How can a protein grip a surface where exposed hydrophobic side chains lie beside polar and charged ones? It must cover the greasy parts while leaving the polar groups with partners, whether water or protein. Here the surface belongs to a proteinase inhibitor I42 chagasin domain-containing protein from Chloroflexota, and the binder is a nanobody. The structures and every effect on binding come from computation, not measurement.

Target: MPGSVWRITSPKANETLDGVLPIVGTADFRPEDVQFYKFELGMPRADNPNEFDWVTLGETRNTPVINGQMEWLYANGLPPGTYILRLILVQWDGNYVGQPYEVAFTIAR

Starting nanobody: QVQLVESGGGSVQAGGSLRLSCAASGKLSDSQTVGWFRQAPGKEREGVAALPVRDGSPYYADSVKGRFTVSLDNAKNTVYLQMNSLKPEDTALYYCAAIRLVRDESGRYYWLFYWGQGTQVTVSA

Here is the predicted structure of the unmutated complex.
């Protein structure tokens, strides 16, 4: 959708994470174009760590955010591995706006 | 199954204090996070405070940092939220939560939130 902006500013790509932390960034859209945004976490598969099982993180949100906190990431509950966090804007017809914004991160221990 | 029961809500004037309690019926695992969320009328539910059960640092929403303190008494399986310097914008239904990543029988992961029923906090000007 023209005029929609979505990105994750924190966590940064390839950061090592722990604890509970905010997902910071932008989900700026017109409510008539975008029904909600959501986060998904790509969980590495044990049998093939290059494949991911996608899991909804938190609740769907419909209030636009510019350079602010959007959701909490509970990194303390994650096993060691490399994960992908993605931000998705969902239109009223159920289709995605463009491509999800993705960032990879690591849990060391 | 963990059941959570909140208590300690009520009405208070701005500047006042309240302490919320959340009794858990079952053992909280070291991989869980416990915390408090709130929802004001017409607004989305938002995180207030979170505390990893194992050896974690608490995390607070910016709007409550310095005023609210979350803690866990492992012996009593009880999570607390001490709320000081309360403001009218803190008025909301407060929920206790326990958050765990689980894997179902088919091998799919999901985030499991155990929610209490909520306790009302009302702060008058």
């Amino acid at each position: 959708m023209p005029g929609s902006v979505w990105r994750i500013t924190s966590p940064k790509a390839n950061e090592t994470l722990d604890g509970v932390l905010p997902i910071v960034g932008t989900a700026d859209f017109r409510p008539e174009d975008v029904q909600f945004y959501k986060f998904e976490l790509g969980m590495p598969r044990a049998d093939n760590p290059n494949e991911f099982d996608w899991v909804t993180l938190g609740e769907t949100r419909n209030t636009p955010v510019i350079n602010g906190q959007m959701e909490w990431l509970y990194a303390n509950g994650l096993p060691p591995g490399t994960y992908i966090l993605r931000l998705i804007l969902v239109q009223w017809d159920g289709n995605y706006v463009g491509q999800p914004y993705e960032v990879a991160f690591t849990i060391a221990r | 199954q963990v059941q959570l029961v909140e208590s300690g809500g009520g009405s208070v004037q701005a500047g006042g204090s309240l302490r919320l309690s959340c009794a858990a019926s079952g053992k909280l695992s070291d991989s869980q996070t416990v915390g408090w969320f709130r929802q004001a009328p017409g607004k989305e539910r938002e995180g207030v405070a979170a505390l990893p059960v194992r050896d974690g640092s608490p995390y607070y929403a910016d709007s409550v940092k310095g005023r609210f303190t979350v803690s866990l008494d492992n012996a009593k399986n009880t999570v607390y939220l001490q709320m000081n310097s309360l403001k009218p914008e803190d008025t909301a239904l407060y929920y206790c939560a326990a958050i765990r990543l689980v894997r179902d029988e088919s091998g799919r992961y999901y985030w499991l939130f155990y929610w209490g029923q909520g306790t009302q906090v009302t702060v008058s000007a």

Numbering runs sequentially along each chain, without an antibody scheme. Each step alters the incumbent, the best design so far, and is compared with it. Substitutions are always in the binder.

## Step 1: Positions 50 and 110

What happens with tryptophan in place of Ala50 in CDR2 and aspartate in place of Tyr110 in CDR3?

Prediction: Binding is reduced. Trp50 adds target Tyr74 to alanine's partners, Val20 and Trp72, while position 110 still grazes target Val55. Binder Trp111 gains packing, but Thr33, Pro52 and Tyr59 each lose a contact. The large ring may displace its neighbours, though the aspartate could also be responsible.

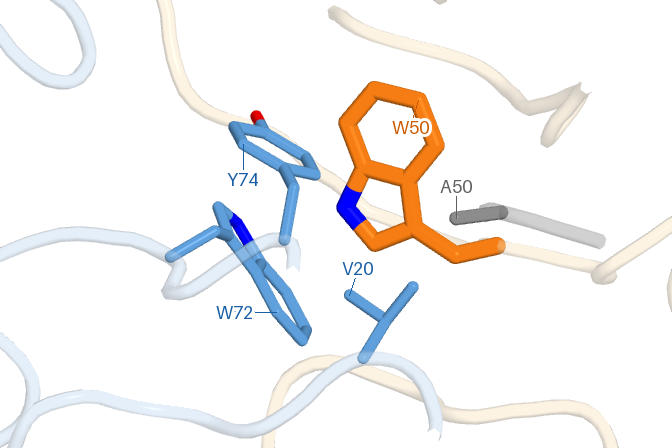
Tryptophan (orange) in place of Ala50 (gray), with target Val20, Trp72 and Tyr74 (blue). Here and below, any dashes link polar atoms that lie close in one sampled model; only those that persist from model to model count as bonds in the text.

## Step 2: A charge at 110

What about arginine in place of Tyr110?

Prediction: Binding is essentially unchanged. Either side chain only brushes target Val55, so the charge can probably stay in water.

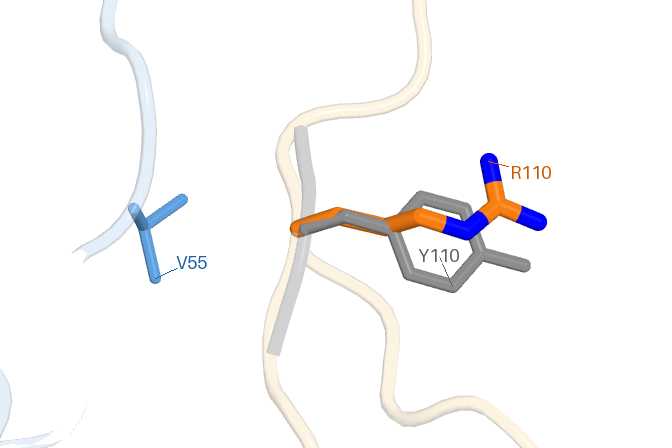
Arginine in place of Tyr110, with target Val55.

## Step 3: An aliphatic at 110

And leucine in place of Tyr110?

Prediction: Affinity holds about level. Leucine also skims target Val55. Nearby packing grows, while binder Asp62 loses its hydrogen bond to target Gln69. Position 110 appears peripheral.

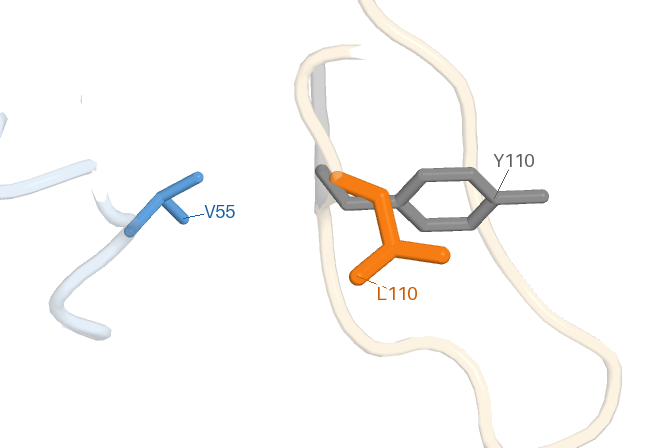
Leucine in place of Tyr110, with target Val55.

## Step 4: Position 99

What follows from asparagine in place of Ile99 in CDR3?

Prediction: The effect is neutral. Isoleucine's packing against target Tyr74 dwindles to a light touch, and binder Leu101 reaches target Pro79. The isoleucine contact seems dispensable.

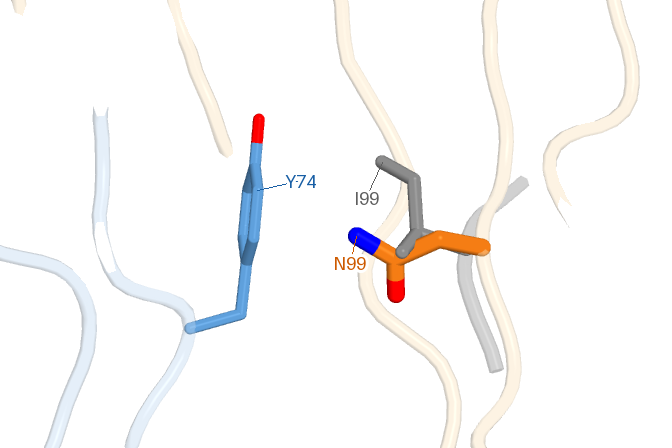
Asparagine in place of Ile99, with target Tyr74.

## Step 5: Positions 33 and 99

Suppose we put proline in place of Thr33 in CDR1 and phenylalanine in place of Ile99?

Prediction: Affinity falls sharply, and the complex cannot be modelled reliably. Both original residues lie against target Tyr74, and Thr33 hydrogen-bonds to target Asn76. Proline removes the hydroxyl and constrains the backbone, while phenylalanine adds bulk. Either could be disruptive.

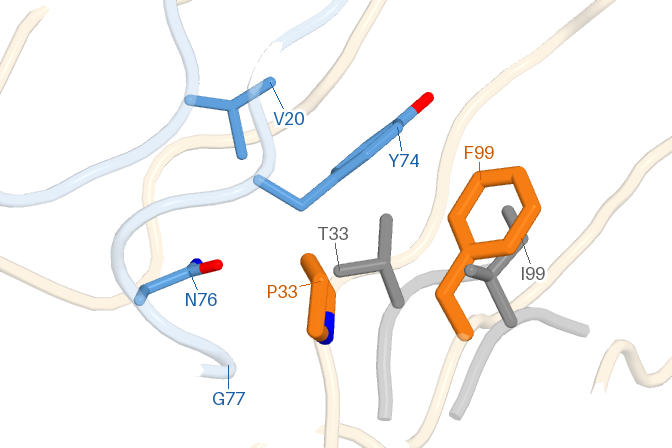
Proline in place of Thr33 and phenylalanine in place of Ile99, with target Val20, Tyr74 and Asn76.

## Step 6: Positions 108 and 113

How does CDR3 respond to aspartate in place of Arg108 and leucine in place of Phe113?

Prediction: This is a poorer predicted binder. Arg108's faint contact with target Trp54 disappears, as does Phe113's packing on target Tyr74. Binder Tyr59 also loses its hydrogen bond to target Gln69. This step cannot separate the two substitutions.

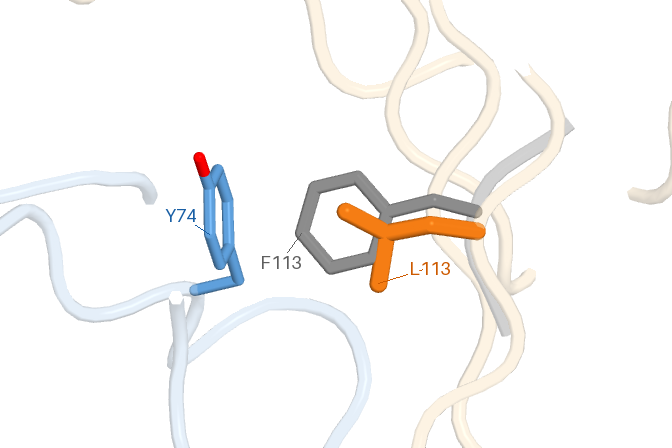
Leucine in place of Phe113, with target Tyr74.

## Step 7: A double ring at 59

What does tryptophan in place of Tyr59 do in CDR2?

Prediction: The effect is strongly negative, leaving no trustworthy binding arrangement. Tyrosine rests on target Val20, Pro22 and Trp72 and hydrogen-bonds to Gln69. The larger indole may simply not fit there.

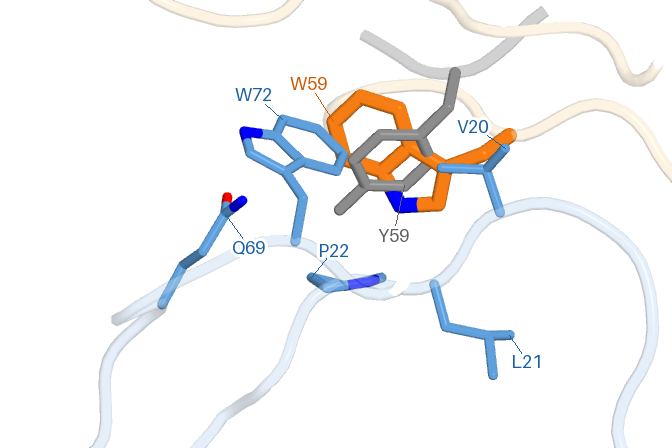
Tryptophan in place of Tyr59, with target Val20, Pro22, Gln69 and Trp72.

## Step 8: Position 107

What comes of alanine in place of Gly107 in CDR3?

Prediction: Binding is about the same. Glycine hardly reaches target Asp53 and alanine has no lasting partner, so little seems at stake.

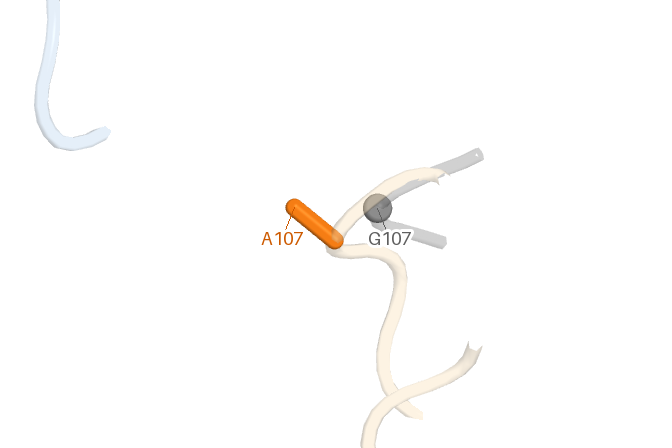
Alanine in place of Gly107, with no target residue close enough to draw.

## Step 9: Position 32

How about tyrosine in place of Gln32 in CDR1?

Prediction: The variant outperforms in silico and becomes the incumbent. Glutamine grazes target Asn76, and tyrosine makes no persistent target contact here, so the contacts do not explain the gain.

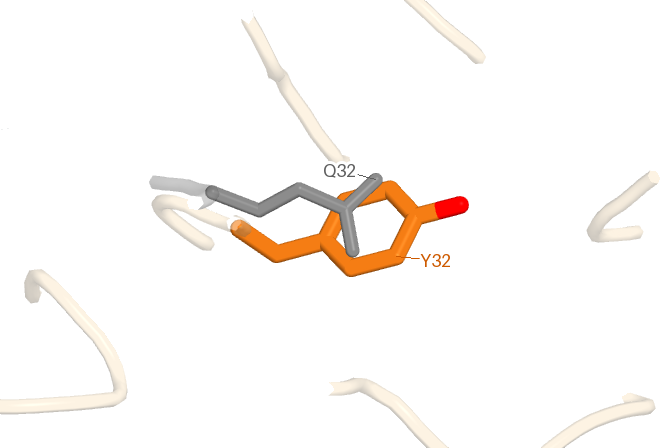
Tyrosine in place of Gln32, with no target residue close enough to draw.

## Step 10: A single ring at 111

What changes with phenylalanine in place of Trp111 in CDR3?

Prediction: Affinity barely moves. Tryptophan covers target Leu57, Tyr74 and Leu78, whereas phenylalanine covers Leu41, Val55 and Leu57. One set of hydrophobic contacts apparently replaces another, although binder Asp62 loses its bond to target Gln69.

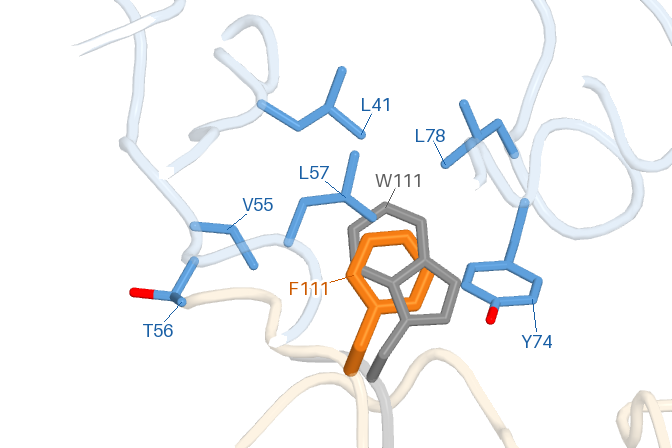
Phenylalanine in place of Trp111, with target Leu41, Val55, Leu57, Tyr74 and Leu78.

## Step 11: A flexible chain at 111

And methionine in place of Trp111?

Prediction: Affinity falls. Firm packing gives way to glancing contacts with target Val55, Thr56, Leu57 and Tyr74, despite gains elsewhere. A broad, rigid ring probably fills this patch better than a slender chain.

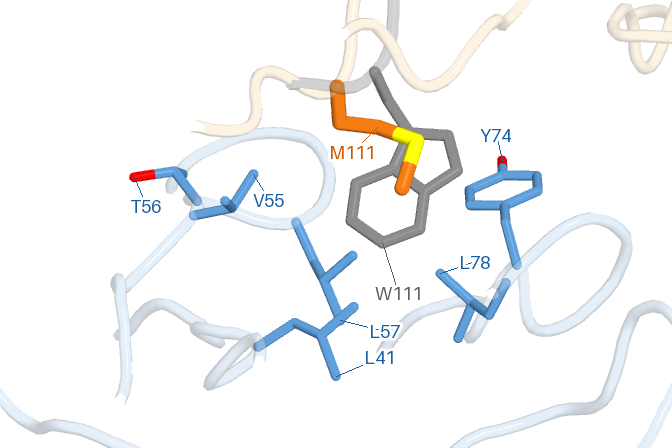
Methionine in place of Trp111, with target Val55, Thr56, Leu57 and Tyr74.

## Step 12: An aliphatic at 59

What results from leucine in place of Tyr59?

Prediction: Binding is improved, and Leu59 joins Tyr32 in the incumbent. Leucine keeps target Val20, Pro22 and Trp72 and adds Leu21. The backbone of binder Tyr60 now bonds to target Gln69, binder Arg108 forms a salt bridge with target Asp53, and binder Tyr109 reaches target Pro79. A compact side chain may let the surfaces settle closer.

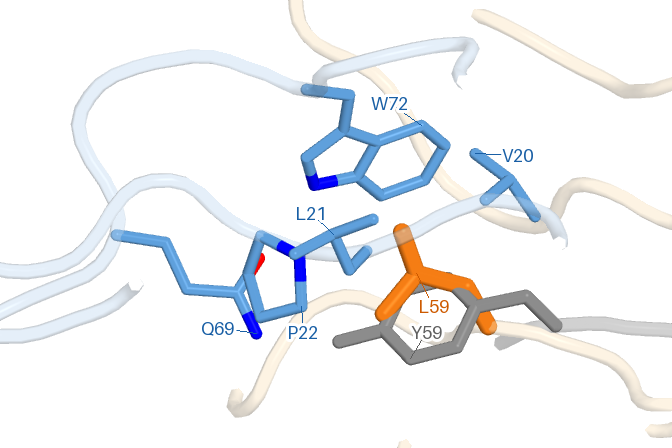
Leucine in place of Tyr59, with target Val20, Leu21, Pro22 and Trp72.

## Step 13: Positions 55 and 113

What if we put serine in place of Asp55 in CDR2 and alanine in place of Phe113?

Prediction: The net effect is neutral. Serine removes a negative charge near target Asp18, alanine gives up target Tyr74, and neither keeps a stable contact. Relieved repulsion may offset lost packing, but neither substitution is tested alone.

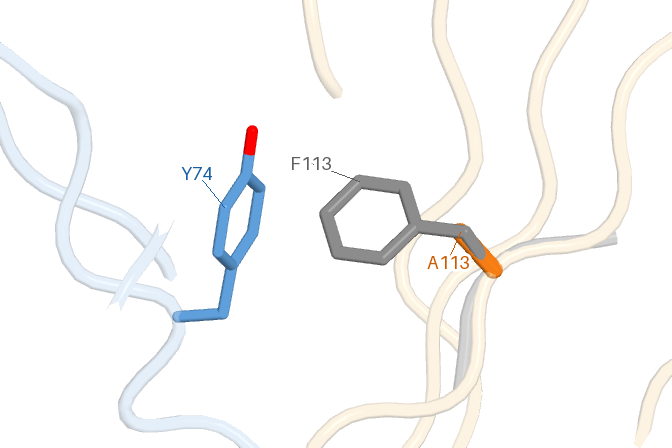
Alanine in place of Phe113, with target Tyr74.

## Step 14: Positions 101 and 109

Where do phenylalanine in place of Leu101 and tryptophan in place of Tyr109, both in CDR3, take us?

Prediction: The effect is positive, and both enter the incumbent. Leu101 meets only target Leu78, whereas Phe101 also spans Leu41, Met43 and Pro79. Trp109 retains target Met43 and Pro79. Binder Trp111 shifts from target Met43 and Leu78 toward Thr56 and Leu73, and the backbone of binder Asp30 replaces Thr33 in bonding to target Asn76. Fuller hydrophobic coverage plausibly helps, but the credit belongs to the pair.

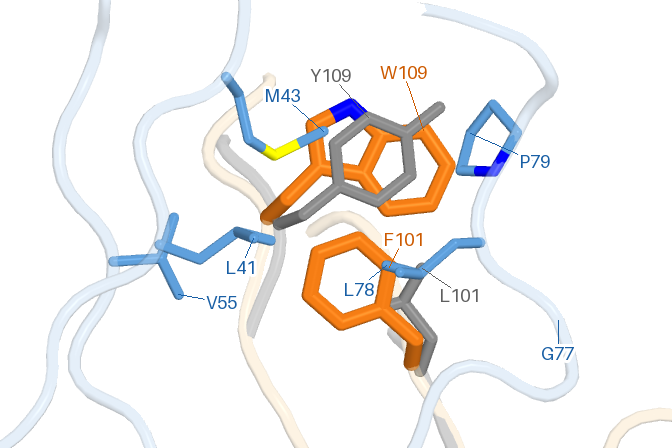
Phenylalanine in place of Leu101 and tryptophan in place of Tyr109, with target Leu41, Met43, Leu78 and Pro79.

## Step 15: Position 113 alone

What does leucine in place of Phe113 do by itself?

Prediction: It underperforms in silico. Packing on target Tyr74 vanishes, and binder Tyr60 and Asp62 lose their hydrogen bonds to target Gln69. The ring may help steady the whole interface, which fits step 6 and, if serine compensates there, step 13.

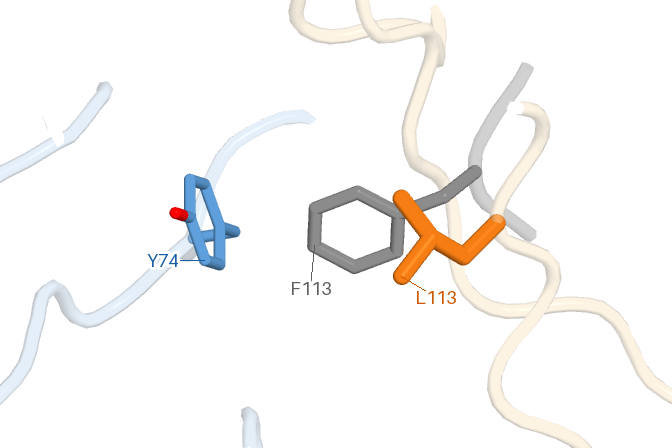
Leucine in place of Phe113, with target Tyr74.

## Step 16: Branching at 59

What about isoleucine in place of Leu59?

Prediction: Binding is effectively unchanged. Isoleucine holds target Val20, Leu21 and Trp72 but misses Pro22. Binder Ala50 and Pro52 leave target Val20, while the backbone of binder Ser31 bonds to target Asn76. Either branching pattern seems acceptable.

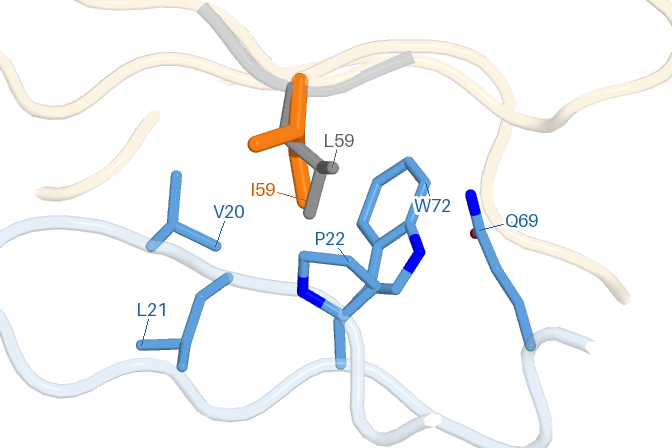
Isoleucine in place of Leu59, with target Val20, Leu21, Pro22 and Trp72.

## Step 17: A single ring at 59

And phenylalanine in place of Leu59?

Prediction: Binding is reduced. The ring meets the same target residues as leucine, but the backbones of binder Asp30 and Tyr32 lose their bonds to target Asn76, although Thr33 regains one. As with tyrosine and tryptophan, aromatic bulk may hinder how the binder sits.

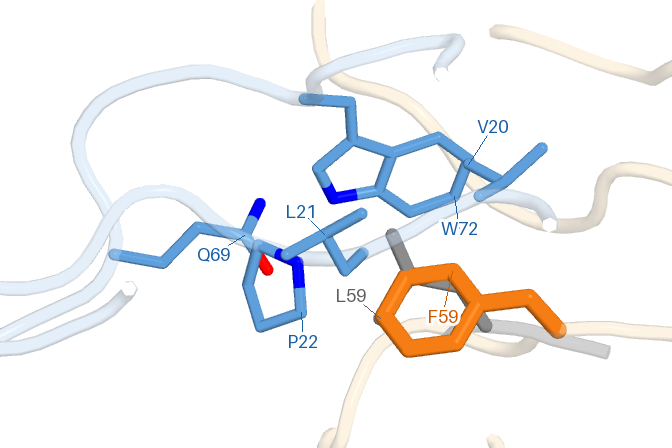
Phenylalanine in place of Leu59, with target Val20, Leu21, Pro22 and Trp72.

## Step 18: Position 111 revisited

With Phe101 and Trp109 nearby, how does phenylalanine in place of Trp111 fare?

Prediction: It performs comparably in silico. It gives up target Thr56, Leu73 and a hydrogen bond to the Tyr74 backbone, but still packs against Leu41, Val55, Leu57 and Tyr74 and adds Leu78. Ring packing seems to matter more than that bond.

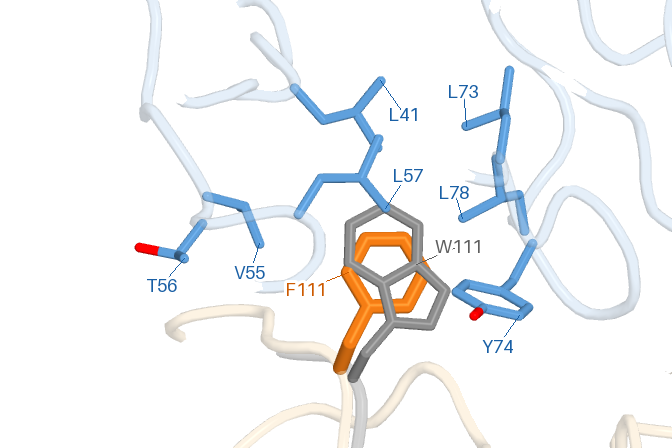
Phenylalanine in place of Trp111, with target Leu41, Val55, Leu57, Tyr74 and Leu78.

## Step 19: An aliphatic at 50

What happens with leucine in place of Ala50?

Prediction: Affinity stays much the same. Both residues touch target Val20 and Trp72. The backbone of binder Gly47 gains a bond to target Trp72, but binder Leu59 and Tyr60 lose contacts, suggesting an even trade.

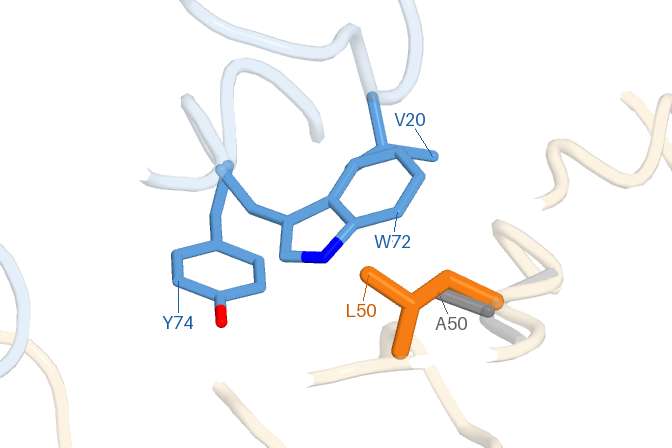
Leucine in place of Ala50, with target Val20, Trp72 and Tyr74.

## What this target wants

The best design emerges from step 14, carrying Tyr32, Leu59, Phe101 and Trp109. It is a far better predicted binder than the start, with a confidently modelled interface.

Final nanobody: QVQLVESGGGSVQAGGSLRLSCAASGKLSDSYTVGWFRQAPGKEREGVAALPVRDGSPLYADSVKGRFTVSLDNAKNTVYLQMNSLKPEDTALYYCAAIRFVRDESGRWYWLFYWGQGTQVTVSA

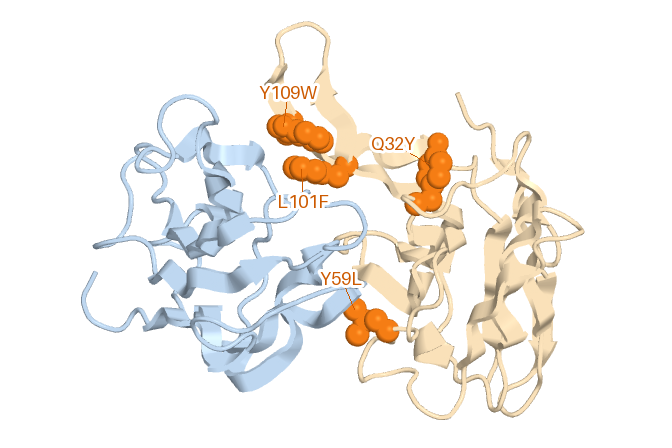
The final complex, with the target pale blue, the binder pale orange and the changed side chains as orange spheres.

The predictions favor a compact, branched hydrophobe at binder position 59, against target Val20, Leu21 and Trp72. They favor aromatic coverage from CDR3: Phe101 and Trp109 together around target Met43 and Pro79, tryptophan or phenylalanine at 111 over target Leu41, Val55 and Leu57, and Phe113 on target Tyr74. Binder Tyr32 also helps, for unclear reasons.

Polar contacts frame this packing. The CDR1 backbone bonds to target Asn76, binder Tyr60 and Asp62 bond to target Gln69, and binder Glu44 and Arg45, never substituted here, engage the target's Glu59 to Thr63 loop.

Binder positions 107 and 110 appear tolerant, and 50 accepts alanine or leucine. The predictions argue against aromatics at 59, methionine at 111, leucine at 113, and the pairings of Pro33 with Phe99 and Trp50 with Asp110.